# Changing a minibinder against an Exiguobacterium acetyltransferase

The target is an acetyltransferase from Exiguobacterium.

Target sequence: MKKLLILIGDSGHAKVIEHIAIRSGWTILAKLDDRHHEMRVAQNGIILGNTDLLHKLMSDYEDVKVFIAIGANRVRDLIFNKLNLPHESYATLIDPSAIISDDVEIGYGTCIMPNSVINPSSLIGNQVIINTRAVVEHDNIINDYVHLSPGCVLTGNVQVEMGCHIGAGATLIPGIQVGSWSIVGAGSTVIRNVDSDVTVVGSPSRVLLNVNGGR

Starting binder sequence: MGRMLMSRVLLMPQIYRQAFVEIVLEWTGQEDRESVSVKEHIAFLDDVDRSGELEEFFRRVEERYRALQ

All structures and binding outcomes here are computed predictions, not measurements.

## Candidate 1

Does changing the binder's M to I at position 12 damage binding?

Result: It does; predicted binding suffers. M12, in a loop, only grazes target Y61, yet with isoleucine the binder has no reliable modelled placement. So faint a contact does not explain this, though the branched side chain may suit the loop poorly.

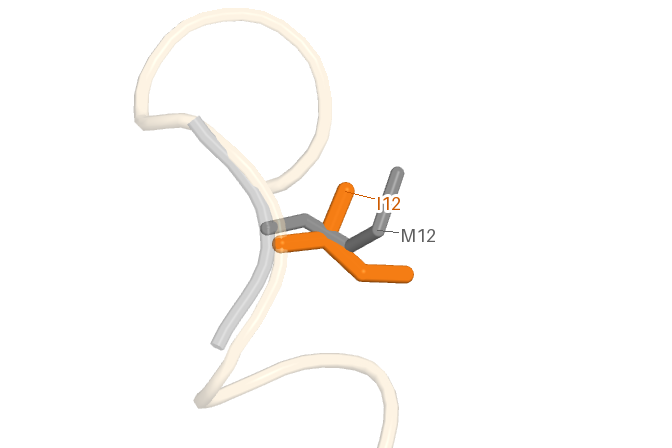
M to I at position 12, with no target residue near enough to draw; close-ups show the old side chain gray, the new one orange and target residues blue. Only one of the repeated predictions is pictured each time, with dashes for its possible hydrogen bonds; only those that persist from model to model count as bonds in the text.

## Candidate 2

Would L to K at position 11 be preferred over the best design so far?

Result: No; neither is predicted to bind better. L11, in the first helix, rests against target D60 and Y61, while lysine only brushes them. Its positive charge forms no salt bridge with D60.

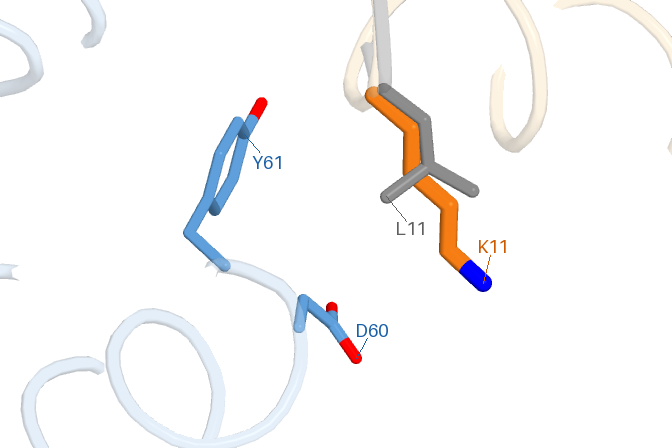
L to K at position 11, with target D60 and Y61.

## Candidate 3

Does R to I at position 17 leave binding intact?

Result: No, it impairs predicted binding. From the second helix, R17 lies against target G45 and I47 and hydrogen-bonds to the G45 backbone. Isoleucine, shorter and nonpolar, keeps only the packing with G45. Binder Q14 also switches its hydrogen bond from the backbone of target N44 to that of I28.

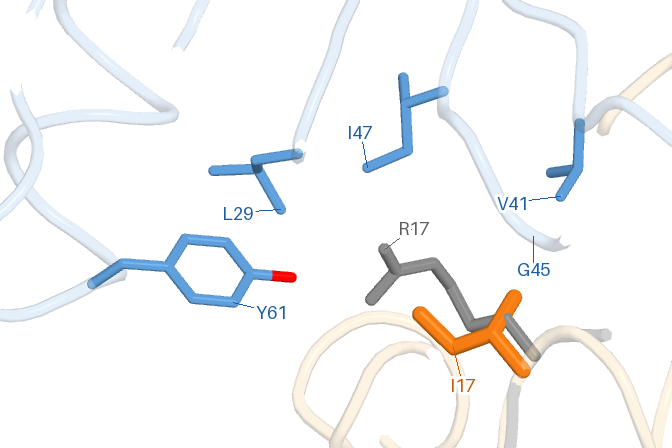
R to I at position 17, with target L29, V41, G45, I47 and Y61.

## Candidate 4

True or false: E to Q at position 22 costs the binder some binding.

Result: False; it gains predicted binding, and the change is carried forward. Both side chains, in the second helix, just skim target Q43. Elsewhere, binder R17 gains contact with target V41, and binder R33 gains a backbone hydrogen bond to Q43. Removing the charge may help indirectly, by letting other residues settle closer.

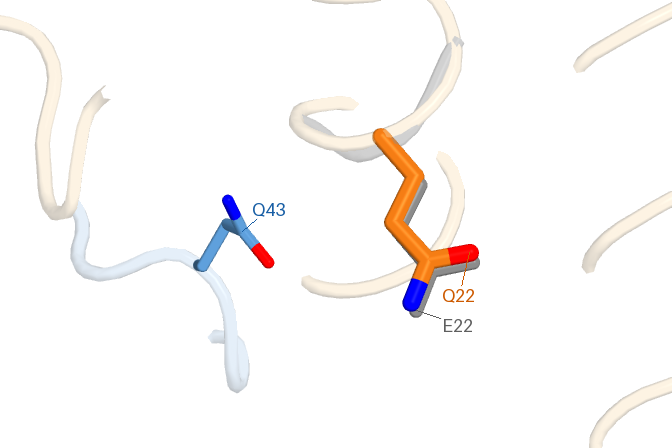
E to Q at position 22, with target Q43.

## Candidate 5

A quick check on V to I at position 38: gain, loss or wash?

Result: A predicted loss. In the third helix, both residues touch target M39 and form a backbone-to-backbone hydrogen bond with it. However, binder R17 loses contact with target V41, suggesting that the extra carbon disturbs a close fit.

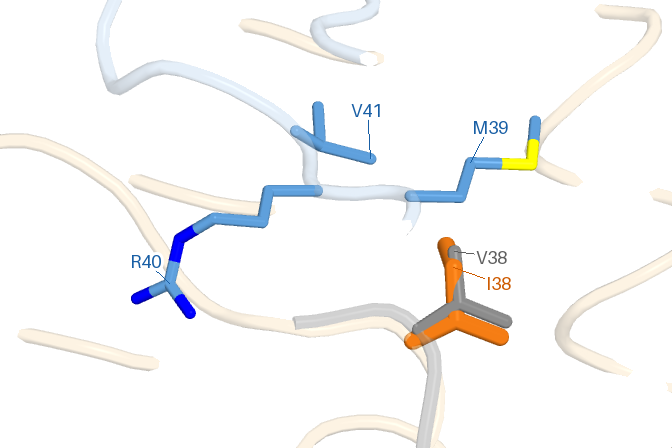
V to I at position 38, with target M39, R40 and V41.

## Candidate 6

Assess whether H to L at position 41 damages binding.

Result: It doesn't; predicted binding improves greatly, and this becomes the best design so far. Binder H41, in the third helix, hardly reaches target V41, whereas leucine nestles against it. Swapping a polar ring for a hydrophobic side chain probably gives that valine a better partner to be buried with.

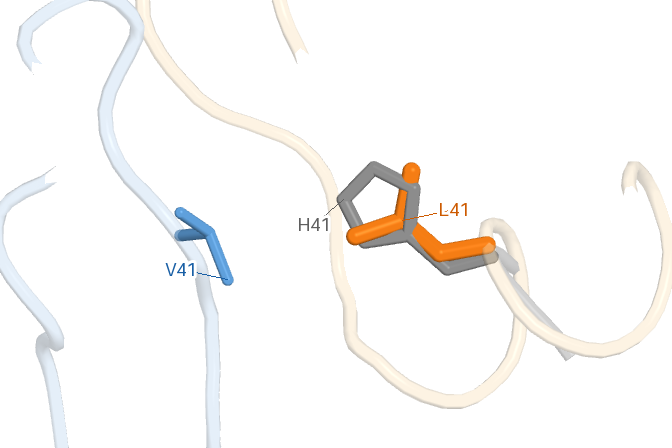
H to L at binder position 41, with target V41.

## Candidate 7

Would R to Y at position 17 be preferred for engaging the target?

Result: No, the best design so far is predicted to bind far better. Tyrosine keeps contact with target G45 and I47 and hydrogen-bonds to Y61, but gives up the V41 contact and the G45 hydrogen bond.

Other contacts shift too. Binder L10 leaves target I47, binder L11 leaves Y61, and binder Q14 trades its bond to N44 for one to I28. New contacts from binder M12 to Y61 and binder S35 to A42 do not compensate. The rigid ring seems to unsettle the surrounding interface.

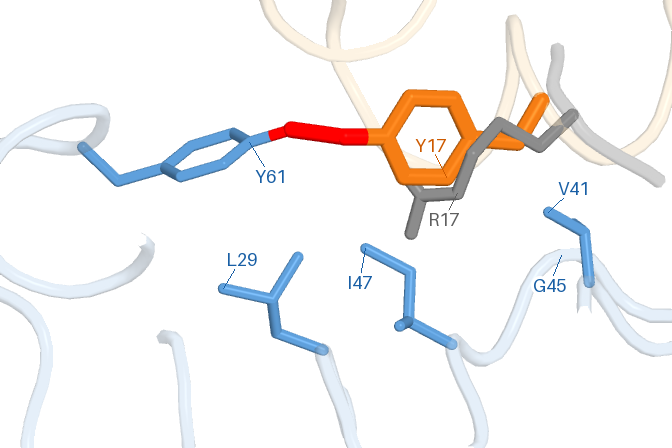
R to Y at position 17, with target L29, V41, G45, I47 and Y61.

## Candidate 8

Is binding left intact by L to F at position 25?

Result: Yes, it is essentially untouched in the prediction. Either side chain leans on target Q43 from the second helix, although with phenylalanine binder V21 loses its own Q43 contact. The larger ring seems tolerated without adding anything, and L25 stays.

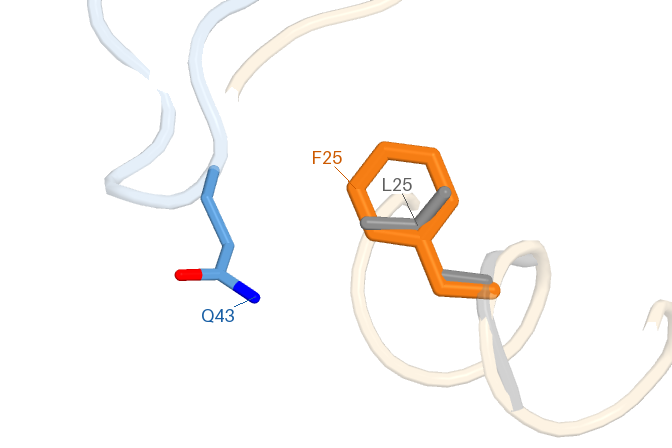
L to F at position 25, with target Q43.

## Candidate 9

True or false: R to W at position 33 weakens binding.

Result: True, much predicted binding is lost. Binder R33, in a loop, sits near the like charge of target R40. Tryptophan removes that apparent repulsion and keeps the backbone hydrogen bond to target Q43, so the contacts do not explain the drop. The loop may accommodate a bulky aromatic poorly.

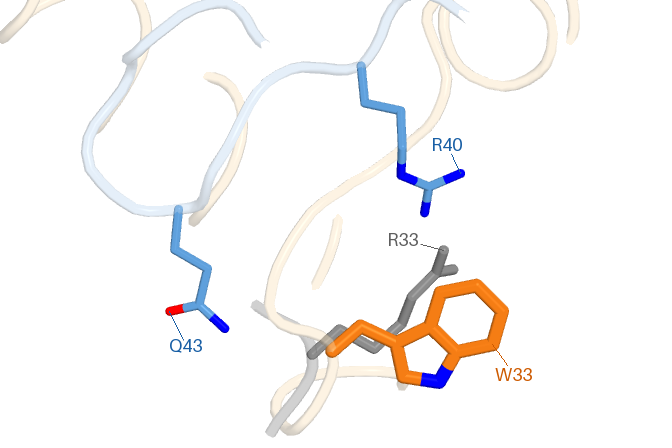
R to W at position 33, with target R40 and Q43.

## Candidate 10

Is R to N at position 17 a gain, a loss or a wash?

Result: A loss, as modelled. Asparagine touches only target G45, giving up the hydrogen bond there and the contacts with V41 and I47. Binder L11, Q14 and V21 also lose contact with target Y61, I46 and Q43, respectively. Polarity alone apparently cannot replace arginine's long, flexible reach.

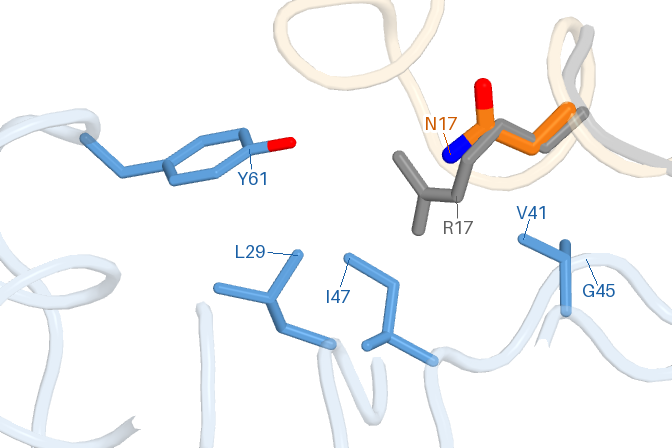
R to N at position 17, with target L29, V41, G45, I47 and Y61.

## Candidate 11

Does A in place of L at position 10 damage binding?

Result: It does; computed binding suffers. L10, in the first helix, sits against target M39 and I47. Alanine keeps the backbone hydrogen bond to target Y61 but reaches neither hydrophobic residue, which points to the value of leucine's packing.

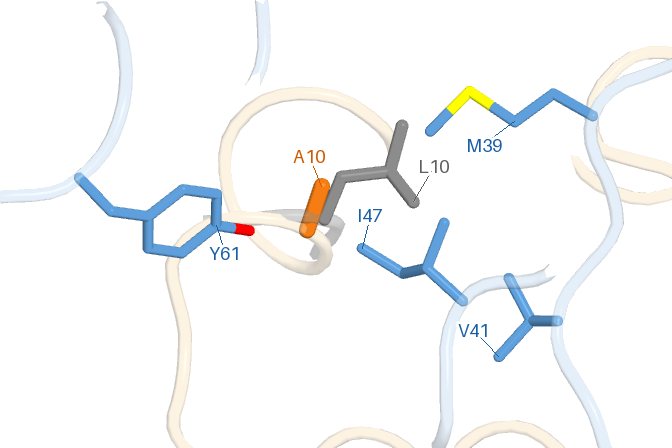
L to A at position 10, with target M39, V41, I47 and Y61.

## Candidate 12

Would Q to K at position 18 be preferred over the best design so far?

Result: No; the two are expected to bind about equally. Glutamine and lysine both lie along target N44 from the second helix. The positive charge finds no new partner, and Q18 stays.

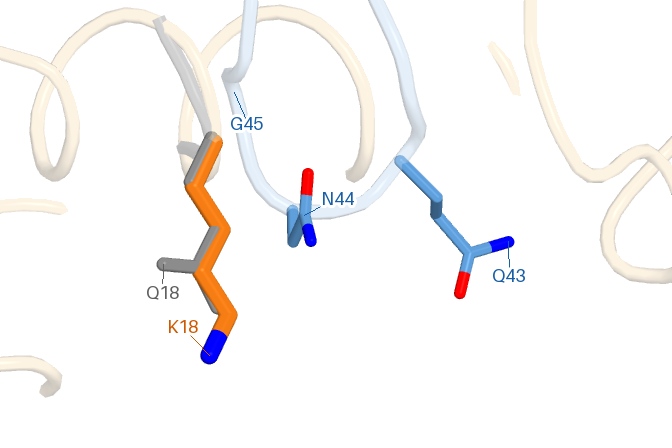
Q to K at position 18, with target Q43, N44 and G45.

## Candidate 13

Does E to M at position 31 leave binding intact?

Result: Yes, predicted binding is about the same. This loop residue hydrogen-bonds to target Q43 through its own backbone, which methionine does as well as glutamate. That likely makes the side chain matter little, and E31 stays.

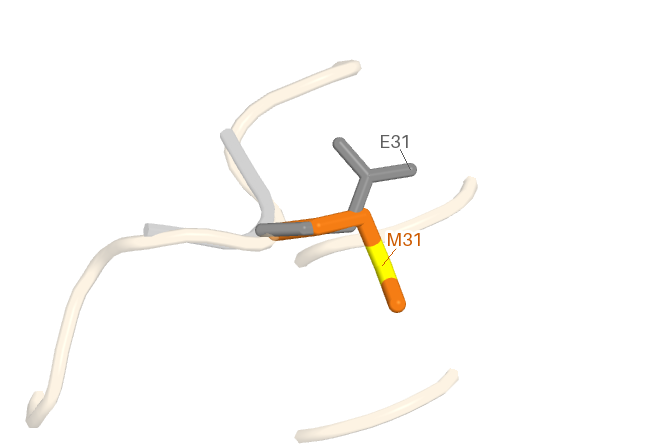
E to M at position 31, with no target residue near enough to draw.

## Candidate 14

True or false: Q to E at position 18 costs the binder some binding.

Result: False; predicted binding is retained, without a gain. Glutamate keeps the contact with target N44, though binder V21 slips away from Q43. With neutral, positive and negative side chains faring alike, charge seems unimportant here.

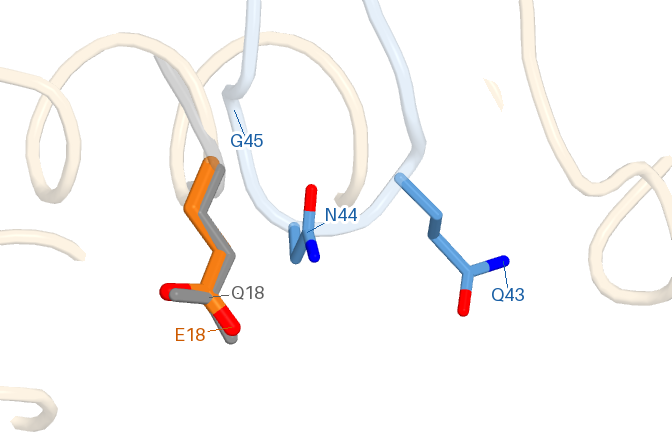
Q to E at position 18, with target Q43, N44 and G45.

## Candidate 15

A quick check on V to H at position 21: gain, loss or wash?

Result: A large predicted loss. V21, in the second helix, fits against target V41 and Q43. Histidine keeps Q43 but exchanges V41 for A42. Binder R17 also loses V41, while binder L25 and E31 lose Q43. A larger, polar ring probably crowds a spot suited to a compact hydrophobic residue.

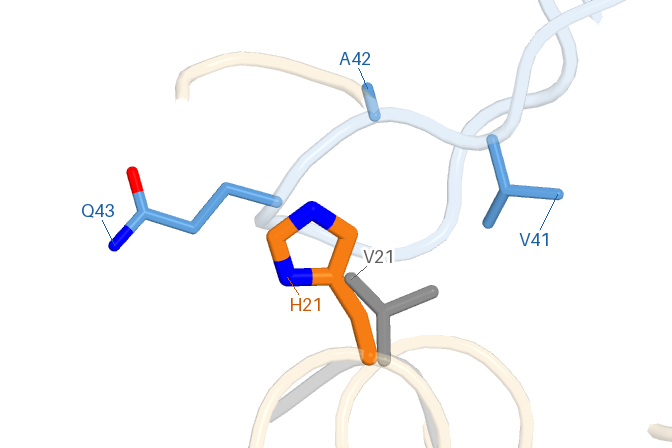
V to H at position 21, with target V41, A42 and Q43.

## Candidate 16

Assess whether L to K at position 11 damages binding now that the binder carries Q22 and L41.

Result: It doesn't; predicted binding is stable. Leucine's packing with target D60 and Y61 again fades to a light touch, suggesting that it contributes little. With no gain, L11 stays.

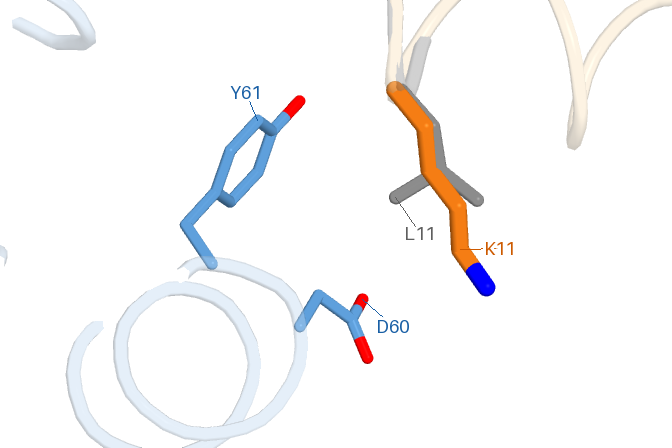
L to K at position 11, with target D60 and Y61.

## Candidate 17

Would S to Q at position 35 be preferred for engaging the target?

Result: No, the best design so far is predicted to bind better. S35, in the binder's strand, hydrogen-bonds to target R40 through both backbone and side chain. The longer glutamine rests against target R40 and L48 but makes neither bond, and that packing appears a poor substitute.

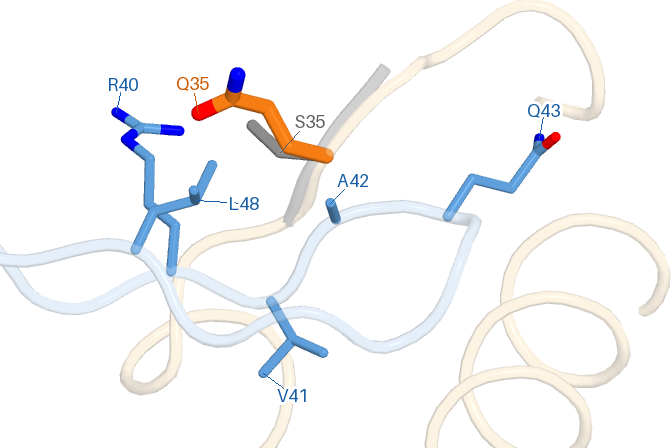
S to Q at position 35, with target R40, V41, A42, Q43 and L48.

## Candidate 18

Does R to A at position 8 leave binding intact?

Result: No, it sharply impairs predicted binding. Neither residue, in the first helix, makes lasting contact with the target, and the only contact lost is between binder L11 and target Y61. That hardly explains the drop, since lysine at position 11 weakens the same contact harmlessly. R8 may instead support the binder's own structure.

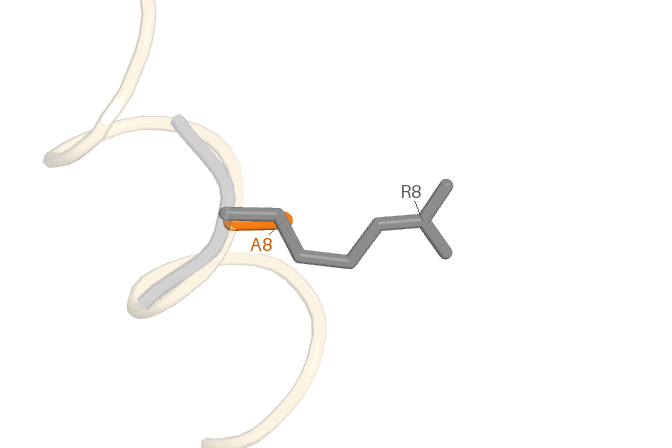
R to A at position 8, with no target residue near enough to draw.

## What the predictions favor

The best design overall is candidate 6, which carries E to Q at position 22 and H to L at position 41. It is predicted to bind far better than the starting design, with a confidently modelled interface.

Final binder sequence: MGRMLMSRVLLMPQIYRQAFVQIVLEWTGQEDRESVSVKELIAFLDDVDRSGELEEFFRRVEERYRALQ

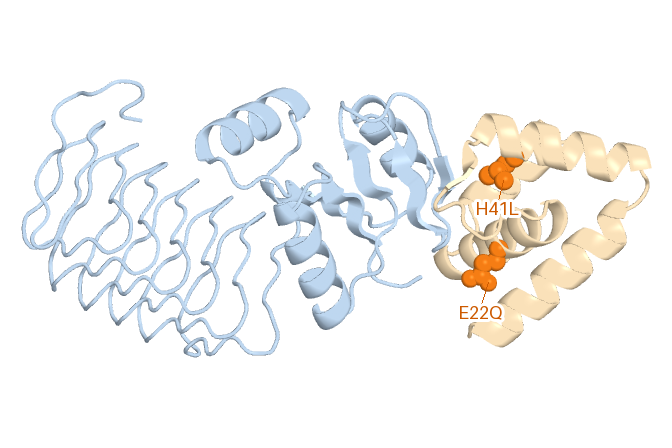
The final complex, with the target pale blue, the binder pale orange and side chains that differ from the start as orange spheres.

The predictions favor hydrophobic cover for target M39, V41 and I47: leucine at binder positions 10 and 41, and compact valine at 21 and 38. Binder E34, V36 and V38 pair their backbones with target Q43, V41 and M39, while the small, polar S35 hydrogen-bonds to R40. Position 17 favors arginine, which spans target V41, G45 and I47 and bonds to the G45 backbone. Neutral glutamine is preferred over glutamate at 22.

Binder positions 11, 18, 25 and 31 tolerate the changes tried. The predictions argue against shortening L10, enlarging V21, S35 or V38, or replacing R17. They also favor keeping binder R8, M12 and R33, even though their side chains show little useful contact with the target.